# Fitting a minibinder to a Spo0A C-terminal domain

The site poses a problem of mixed chemistry. Nonpolar proline, isoleucine and tyrosine side chains lie among hydroxyls, amides and charges of both signs, spread over several helices and a loop. A binder has to cover the greasy surfaces without leaving nearby polar groups short of partners. The target is a sporulation initiation factor Spo0A C-terminal domain-containing protein from unclassified Lachnospiraceae, and the binder is a helical protein of 68 residues.

Target sequence: MEKTIVSELLIRIGVNPSYRGYPYLAHIICQAASDESSPFLTSKALYQATAEYFHVSPDSIQHSIRTLLDAYWEQGNGCHFCSVTGYPNAGPLPPKEFIAVLADYMRRNKSR

Starting binder: MDIYERAEEAMSGFMPPAWAAEIVAALRKGDPDIRERMEEFLELHSEEVRARYDGLARLKALLEELSQ

This is the structural model for those sequences.
Amino acid sequence: MEKTIVSELLIRIGVNPSYRGYPYLAHIICQAASDESSPFLTSKALYQATAEYFHVSPDSIQHSIRTLLDAYWEQGNGCHFCSVTGYPNAGPLPPKEFIAVLADYMRRNKSR
Amino acid sequence: MDIYERAEEAMSGFMPPAWAAEIVAALRKGDPDIRERMEEFLELHSEEVRARYDGLARLKALLEELSQ
Repeated sequence: MEKTIVSELLIRIGVNPSYRGYPYLAHIICQAASDESSPFLTSKALYQATAEYFHVSPDSIQHSIRTLLDAYWEQGNGCHFCSVTGYPNAGPLPPKEFIAVLADYMRRNKSR
Repeated sequence: MDIYERAEEAMSGFMPPAWAAEIVAALRKGDPDIRERMEEFLELHSEEVRARYDGLARLKALLEELSQ
């Protein structure tokens, strides 16, 4: 799974690339899309792996992603999320669910 | 147009113009956090992809100018 394709999706749904959490979010979605078995079961493992990749703490990963997504929902971008992914509502999602929905989208639209 | 204005115009081709304006304004002011974030954003894309999109190429050129 190429991160450039994930980054193009994030732009389309209205995620601002100037946030520190943006590369973290792109990486974690890319990893989640590659794990077919249990994206929800490995949230802690995904944050830890992302932290190791970027050489920062897992708390820093979690905080930066939450800050980015809080701004995303506050700015009213949920309509873009629905429009692009087909998800049935524009309400705020917790980071775990946001990641899972986009990972699912990537698997359906970017299969080998 | 100067290098900042060229970058802003080209970046508006792949992101909302308001974001491009905000990012480039921060770069003009020398914001080190935005500079680091834009360098990280460029690294998400392969060299081939960066060369293919004018907005990414112009952002790269701007960041290179700022490092001189």

All structures and binding outcomes here are in silico predictions, judged by a model's score for the interface rather than by measurement. Each trial mutates the working design, the best so far, which at first is the starting binder.

## Trial 1: R37E

Binder R37, in helix 3, hydrogen bonds to the backbone of target S18 and lies against S18, Y19 and R20, despite sharing the charge of R20. R37E is predicted to impair binding severely. The model cannot place the variant reliably. Glutamate could in principle pair with target R20, so the arginine's reach and backbone hydrogen bond probably outweigh any repulsion.

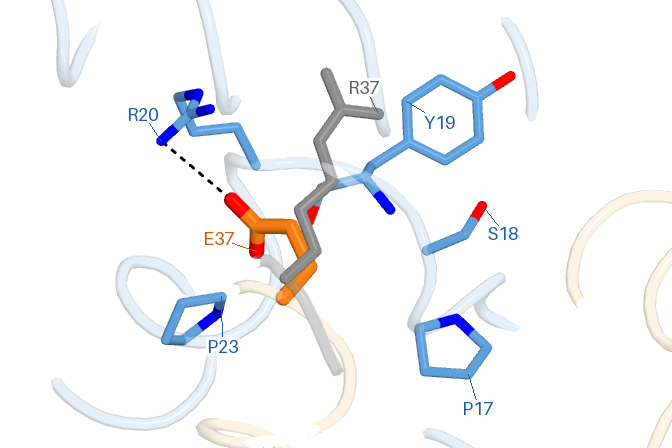
R37E beside target P17, S18, Y19, R20 and P23, with the old side chain gray, the new one orange and target residues blue. The close-ups each come from a single predicted structure, whose polar contacts are dashed; the text follows the consensus of the predictions, so the two can differ.

## Trial 2: L44T

Binder L44, in helix 3, rests on target Y22, P23 and A26. The predicted effect of L44T is strongly negative, and no dependable binding mode emerges. Threonine is shorter and partly polar, and likely covers this nonpolar patch poorly.

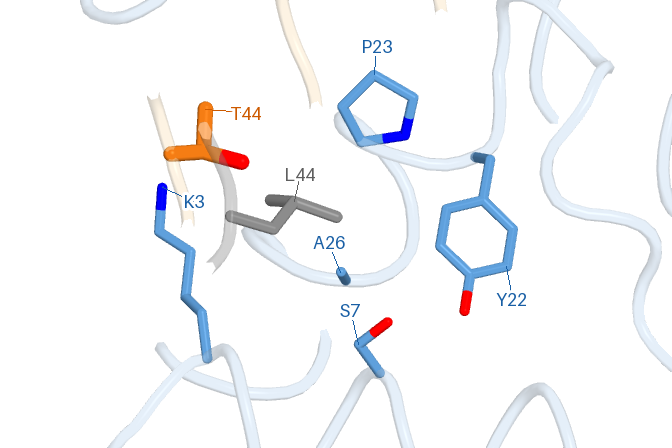
L44T, overlaid on the earlier design's pose, with target K3, S7, Y22, P23 and A26.

## Trial 3: M38F and H45I

M38F alters a helix 3 residue touching target S18, while H45I replaces a loop residue that contacts target T4 and hydrogen bonds to S7. The pair is far inferior by the score, and its placement is uncertain. Isoleucine cannot keep the hydrogen bond and phenylalanine may crowd the target loop, but the two effects cannot be separated.

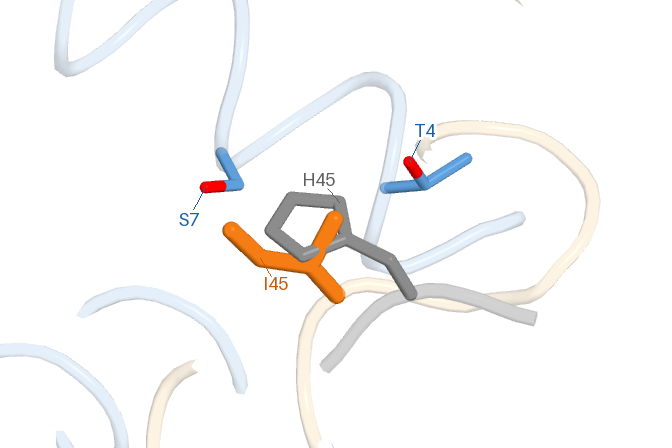
H45I, overlaid on the earlier design's pose, with target T4 and S7.

## Trial 4: L44A

L44A trims the binder leucine lying on target Y22, P23 and A26 to a methyl group. It is predicted to be highly damaging, with no well-defined complex. Since alanine adds no polar group, lost nonpolar contact is the simplest explanation for both this result and L44T.

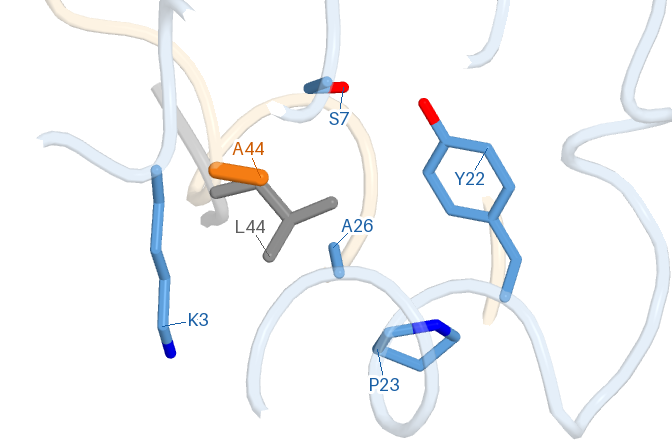
L44A with target K3, S7, Y22, P23 and A26.

## Trial 5: E40F and L44W

E40F and L44W put two aromatic side chains on binder helix 3, where E40 grazes target P23 and L44 covers Y22, P23 and A26. Together they are predicted to be deleterious. The new contacts cannot be read with confidence. Tryptophan may be too bulky for the leucine's place, although E40F could contribute.

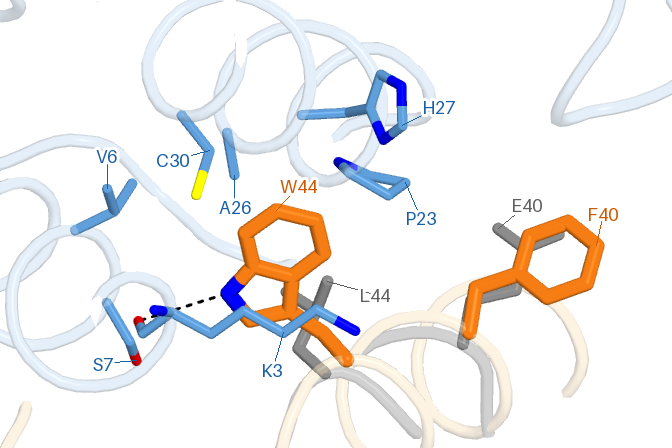
L44W and E40F with target K3, V6, S7, P23, A26, H27 and C30.

## Trial 6: L44F and H45S

L44F changes the binder's contact with target Y22, P23 and A26, and H45S shortens its neighbour, which reaches target T4 and S7. The variant is inferior by the score and has no settled position on the target. A flat ring may fit less well than leucine, or serine may fall short of target S7.

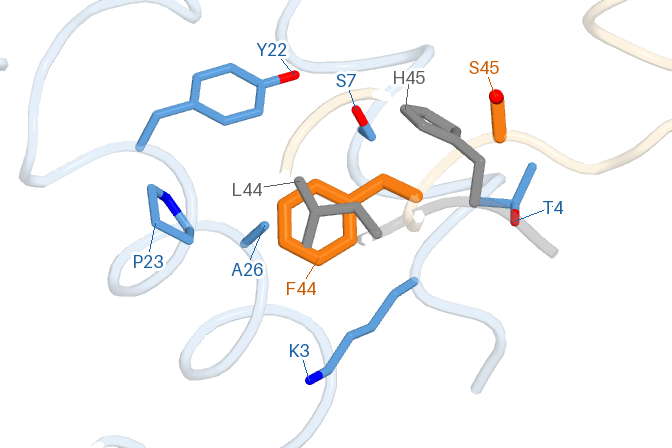
L44F and H45S with target K3, T4, S7, Y22, P23 and A26.

## Trial 7: F41H and L44M

In binder helix 3, F41 sits against target P17 and Y22, and L44 against Y22, P23 and A26. F41H with L44M is predicted to impair binding greatly. No trustworthy arrangement results. A polar histidine plausibly suits these rings less than phenylalanine does, though flexible methionine may share the blame.

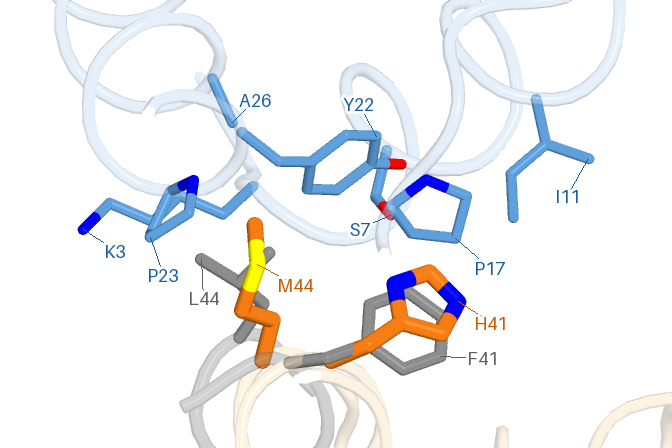
L44M and F41H with target K3, S7, I11, P17, Y22, P23 and A26.

## Trial 8: E40R

E40R reverses the charge of a binder helix 3 residue that only brushes target P23. It is predicted to be neutral and is not carried forward. Arginine makes the same glancing contact, suggesting that charge matters little at this edge.

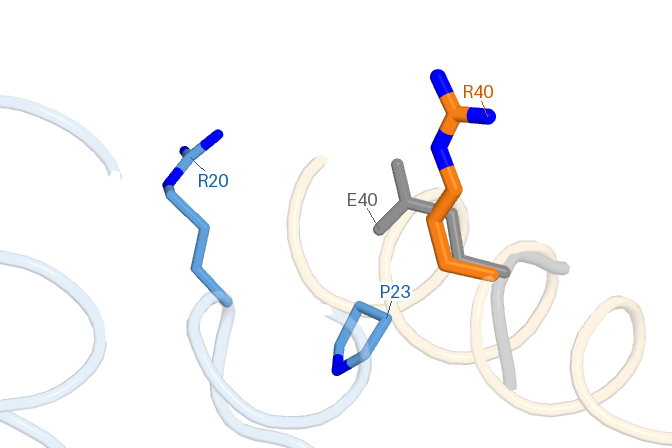
E40R with target R20 and P23.

## Trial 9: I23G

Binder I23, in helix 2, leans on target S18. Removing its side chain with I23G has a strongly negative predicted effect, and the model finds no convincing complex. Glycine offers nothing to pack with and may also loosen the helix.

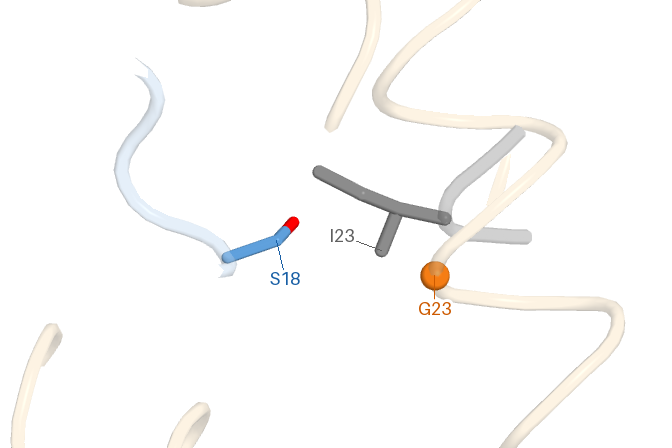
I23G with target S18.

## Trial 10: G13E and H45N

G13E changes a binder helix 1 position with no consistent target contact, and H45N replaces the histidine that touches target T4 and hydrogen bonds to S7. The pair is predicted to improve binding, and both mutations enter the working design.

Binder N45 keeps the bond to target S7 but not the T4 contact, while E13 has no stable partner on the target. Elsewhere, binder M15, W19 and F41 gain contacts with target P17, Q75 and I11, respectively. Binder W19 leaves target P17, and binder L44 leaves target A26. The compact amide may let the interface resettle, or glutamate may steady helix 1, so neither mutation can be credited alone.

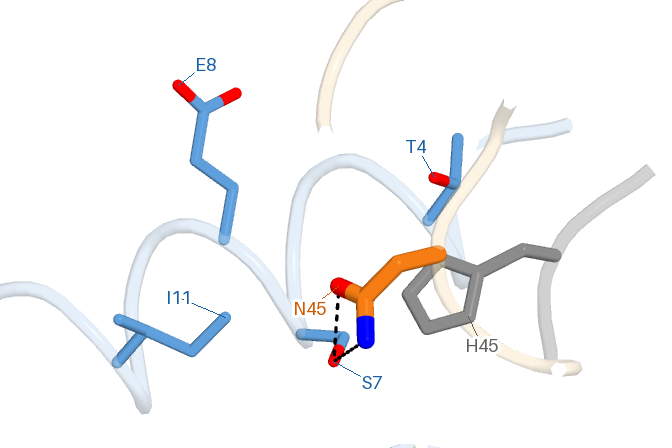
H45N with target T4, S7, E8 and I11.

## Trial 11: E22Q

Binder E22, in helix 2, has no lasting contact with the target. E22Q is predicted to be beneficial and joins the working design. Glutamine makes no lasting contact either, so the contacts do not explain the gain.

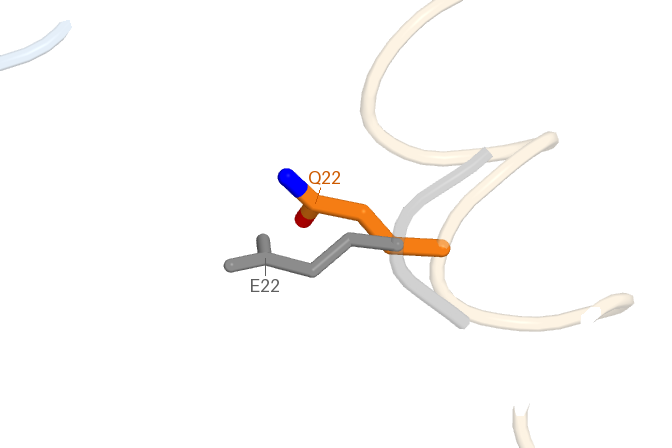
E22Q, with no target residue near enough to draw.

## Trial 12: I23K and S46T

I23K puts a charge where the binder meets target S18. S46T adds a methyl group to a loop serine that lies against target T4 and hydrogen bonds to it through both backbone and side chain. The combination is predicted to be severely damaging, and its binding mode is unresolved. As with I23G, losing a nonpolar side chain may be responsible, but threonine could also disturb the bonds to target T4.

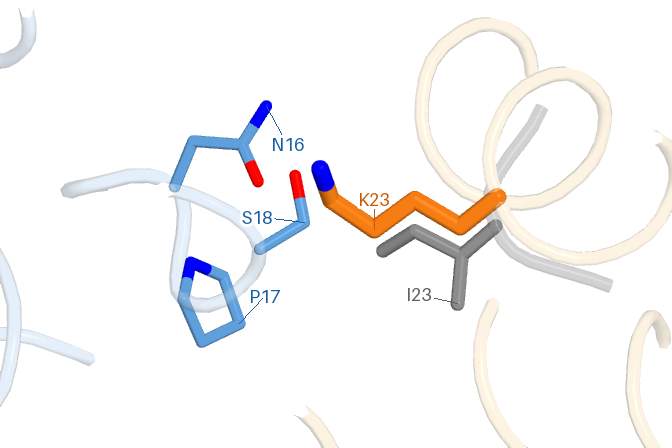
I23K, overlaid on the earlier design's pose, with target N16, P17 and S18.

## Trial 13: W19L and Y53H

Binder W19, in helix 2, contacts target N16 and Q75. Binder Y53, in a loop, hydrogen bonds to target E8 and lies against E8 and I11. W19L with Y53H is inferior by the score.

Binder L19 now meets target G14 and N16, while H53 scarcely reaches E8. Binder P16 gains target G14 and H80, and binder Q22 bonds to target Q75, but binder M15, I23 and L44 lose target P17, S18 and P23, respectively. The smaller side chains appear to shift the binder, with the new contacts failing to compensate.

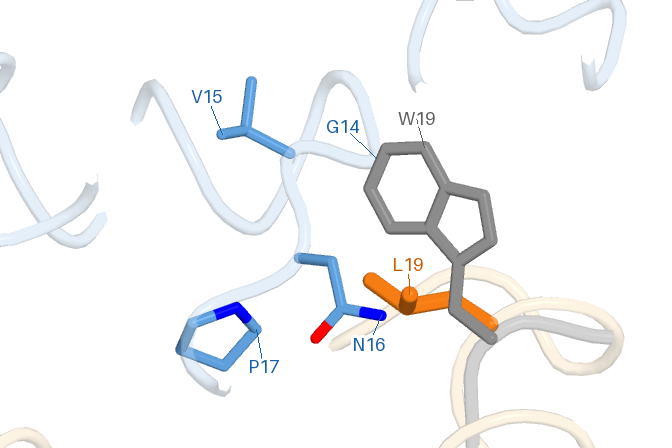
W19L, with the old binder overlaid on the new pose, beside target G14, V15, N16 and P17.

## Trial 14: I34V

Binder I34, in helix 3, makes only marginal contact with target S18. I34V is predicted to be strongly deleterious. Valine has no persistent target contact, but so small a loss hardly explains the result. Altered packing within the binder is one possibility.

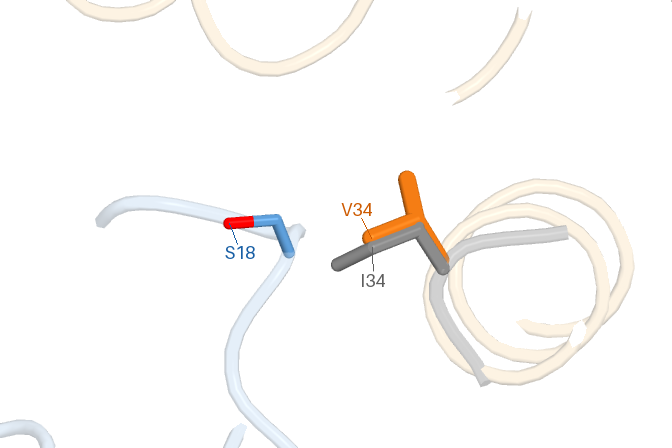
I34V with target S18.

## Trial 15: S67A

Binder S67 lies in helix 5, away from the target. S67A is predicted to be advantageous and is kept in the working design. Alanine also stays clear of the target, so contacts offer no explanation, though its greater preference for helices may help.

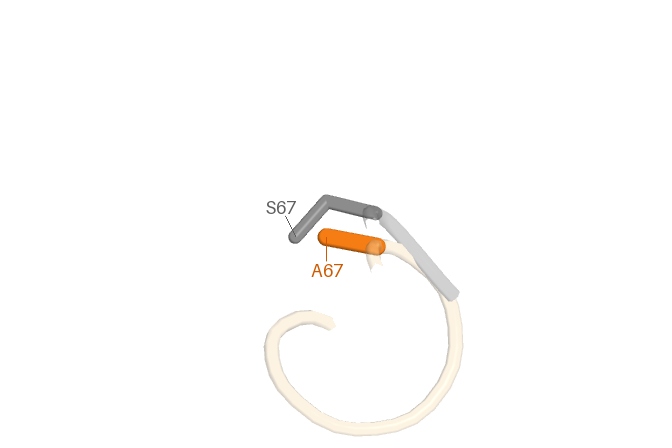
S67A, with no target residue within drawing range.

## Trial 16: M15V

Binder M15, in a loop, rests against target P17. M15V is far inferior by the score. Valine still touches P17, but binder F14, P16 and L44 lose target I11, Q75 and P23, respectively. Branching close to the backbone may reshape the loop and unseat other parts of the interface.

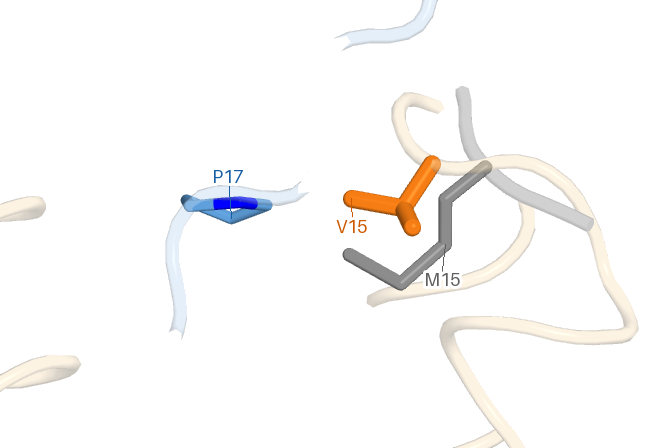
M15V with target P17.

## Trial 17: W19Y

In the working design, binder W19 lies against target N16 and Q75 and also hydrogen bonds to Q75. The predicted effect of W19Y is negative. Tyrosine keeps both packing partners but bonds to target N77 instead, and binder P16 loses target Q75. Consistent with the leucine variant, the indole's size and ring NH seem to suit this spot better.

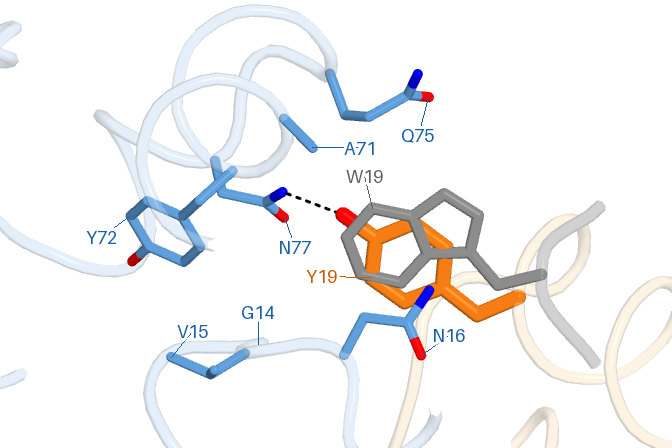
W19Y with target G14, V15, N16, A71, Y72, Q75 and N77.

## Trial 18: V49T and Y53L

Binder V49, in helix 4, touches target E8, while binder Y53 hydrogen bonds to E8 and contacts both E8 and I11. V49T with Y53L is predicted to impair binding sharply.

T49 keeps the E8 contact and adds a hydrogen bond, but L53 disengages. Binder W19 gains target G14 and loses its bond to Q75, which binder P16 also leaves. Both variants lacking Y53 weaken that position's contacts, which points to the tyrosine, although neither isolates it.

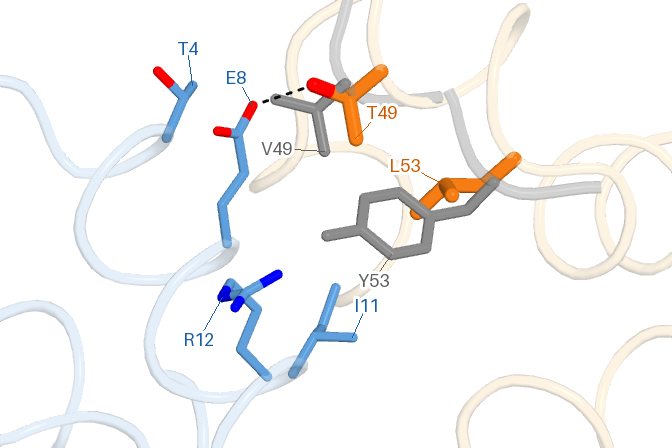
Y53L and V49T with target T4, E8, I11 and R12.

## Trial 19: N45T and R52Y

Binder N45 hydrogen bonds to target S7, and binder R52, in helix 4, forms a salt bridge with target E8. N45T with R52Y is predicted to be highly deleterious, and the variant cannot be positioned with confidence. Tyrosine lacks the charge for the salt bridge and threonine may miss S7, so either could account for the result.

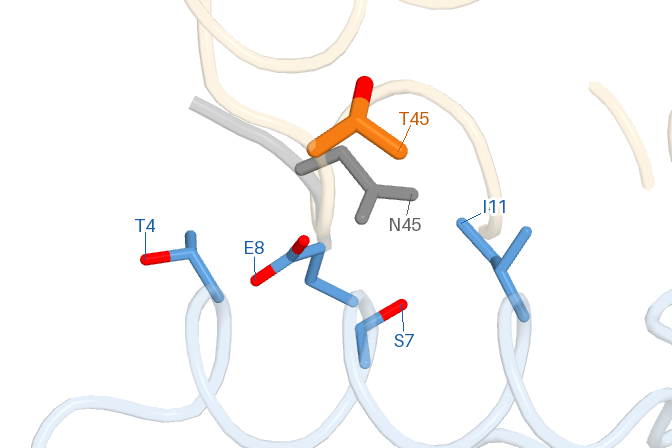
N45T with target T4, S7, E8 and I11.

## The final design

The best design overall carries G13E, E22Q, H45N and S67A. It is far superior to the start by the score, and its interface is predicted with confidence.

Final sequence: MDIYERAEEAMSEFMPPAWAAQIVAALRKGDPDIRERMEEFLELNSEEVRARYDGLARLKALLEELAQ

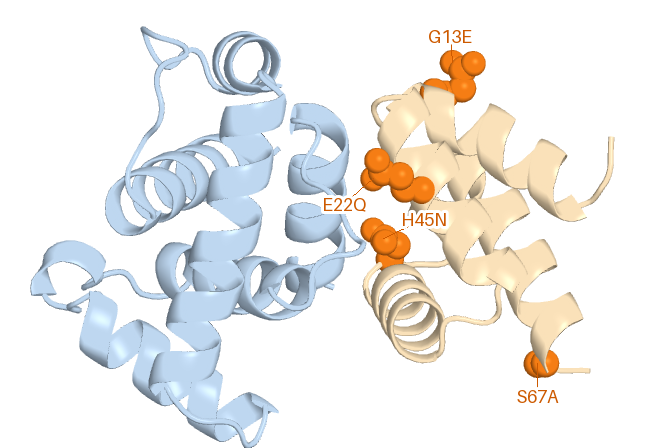
The final complex, with the target pale blue, the binder pale orange and side chains that differ from the start as orange spheres.

## What this target wants

The predictions favor a nonpolar centre, with binder F41 on target I11, P17 and Y22, and binder L44 on target K3, Y22 and P23. Leucine appears the best size tried at 44: smaller residues fare much worse, and larger ones, tested only in pairs, also lose. Binder M15, I23 and M38 cover target P17 and S18, while binder F14 and P16 meet target I11 and Q75.

Around this centre, the predictions favor well-placed polar groups: binder R37 bonding to the backbone of target S18, and the indole of binder W19 to target Q75. Paired mutations give weaker support for asparagine at 45 facing target S7, serine at 46 facing T4, and arginine at 52 and tyrosine at 53 facing E8.

They argue against placing glutamate at binder position 37 merely to complement target R20, against shrinking I23, L44 or W19, and against assuming that valine can stand in for M15 or I34. Binder position 40 accepts either charge. Positions outside the interface also deserve attention, since E22Q and S67A each improve predicted binding without a steady target contact.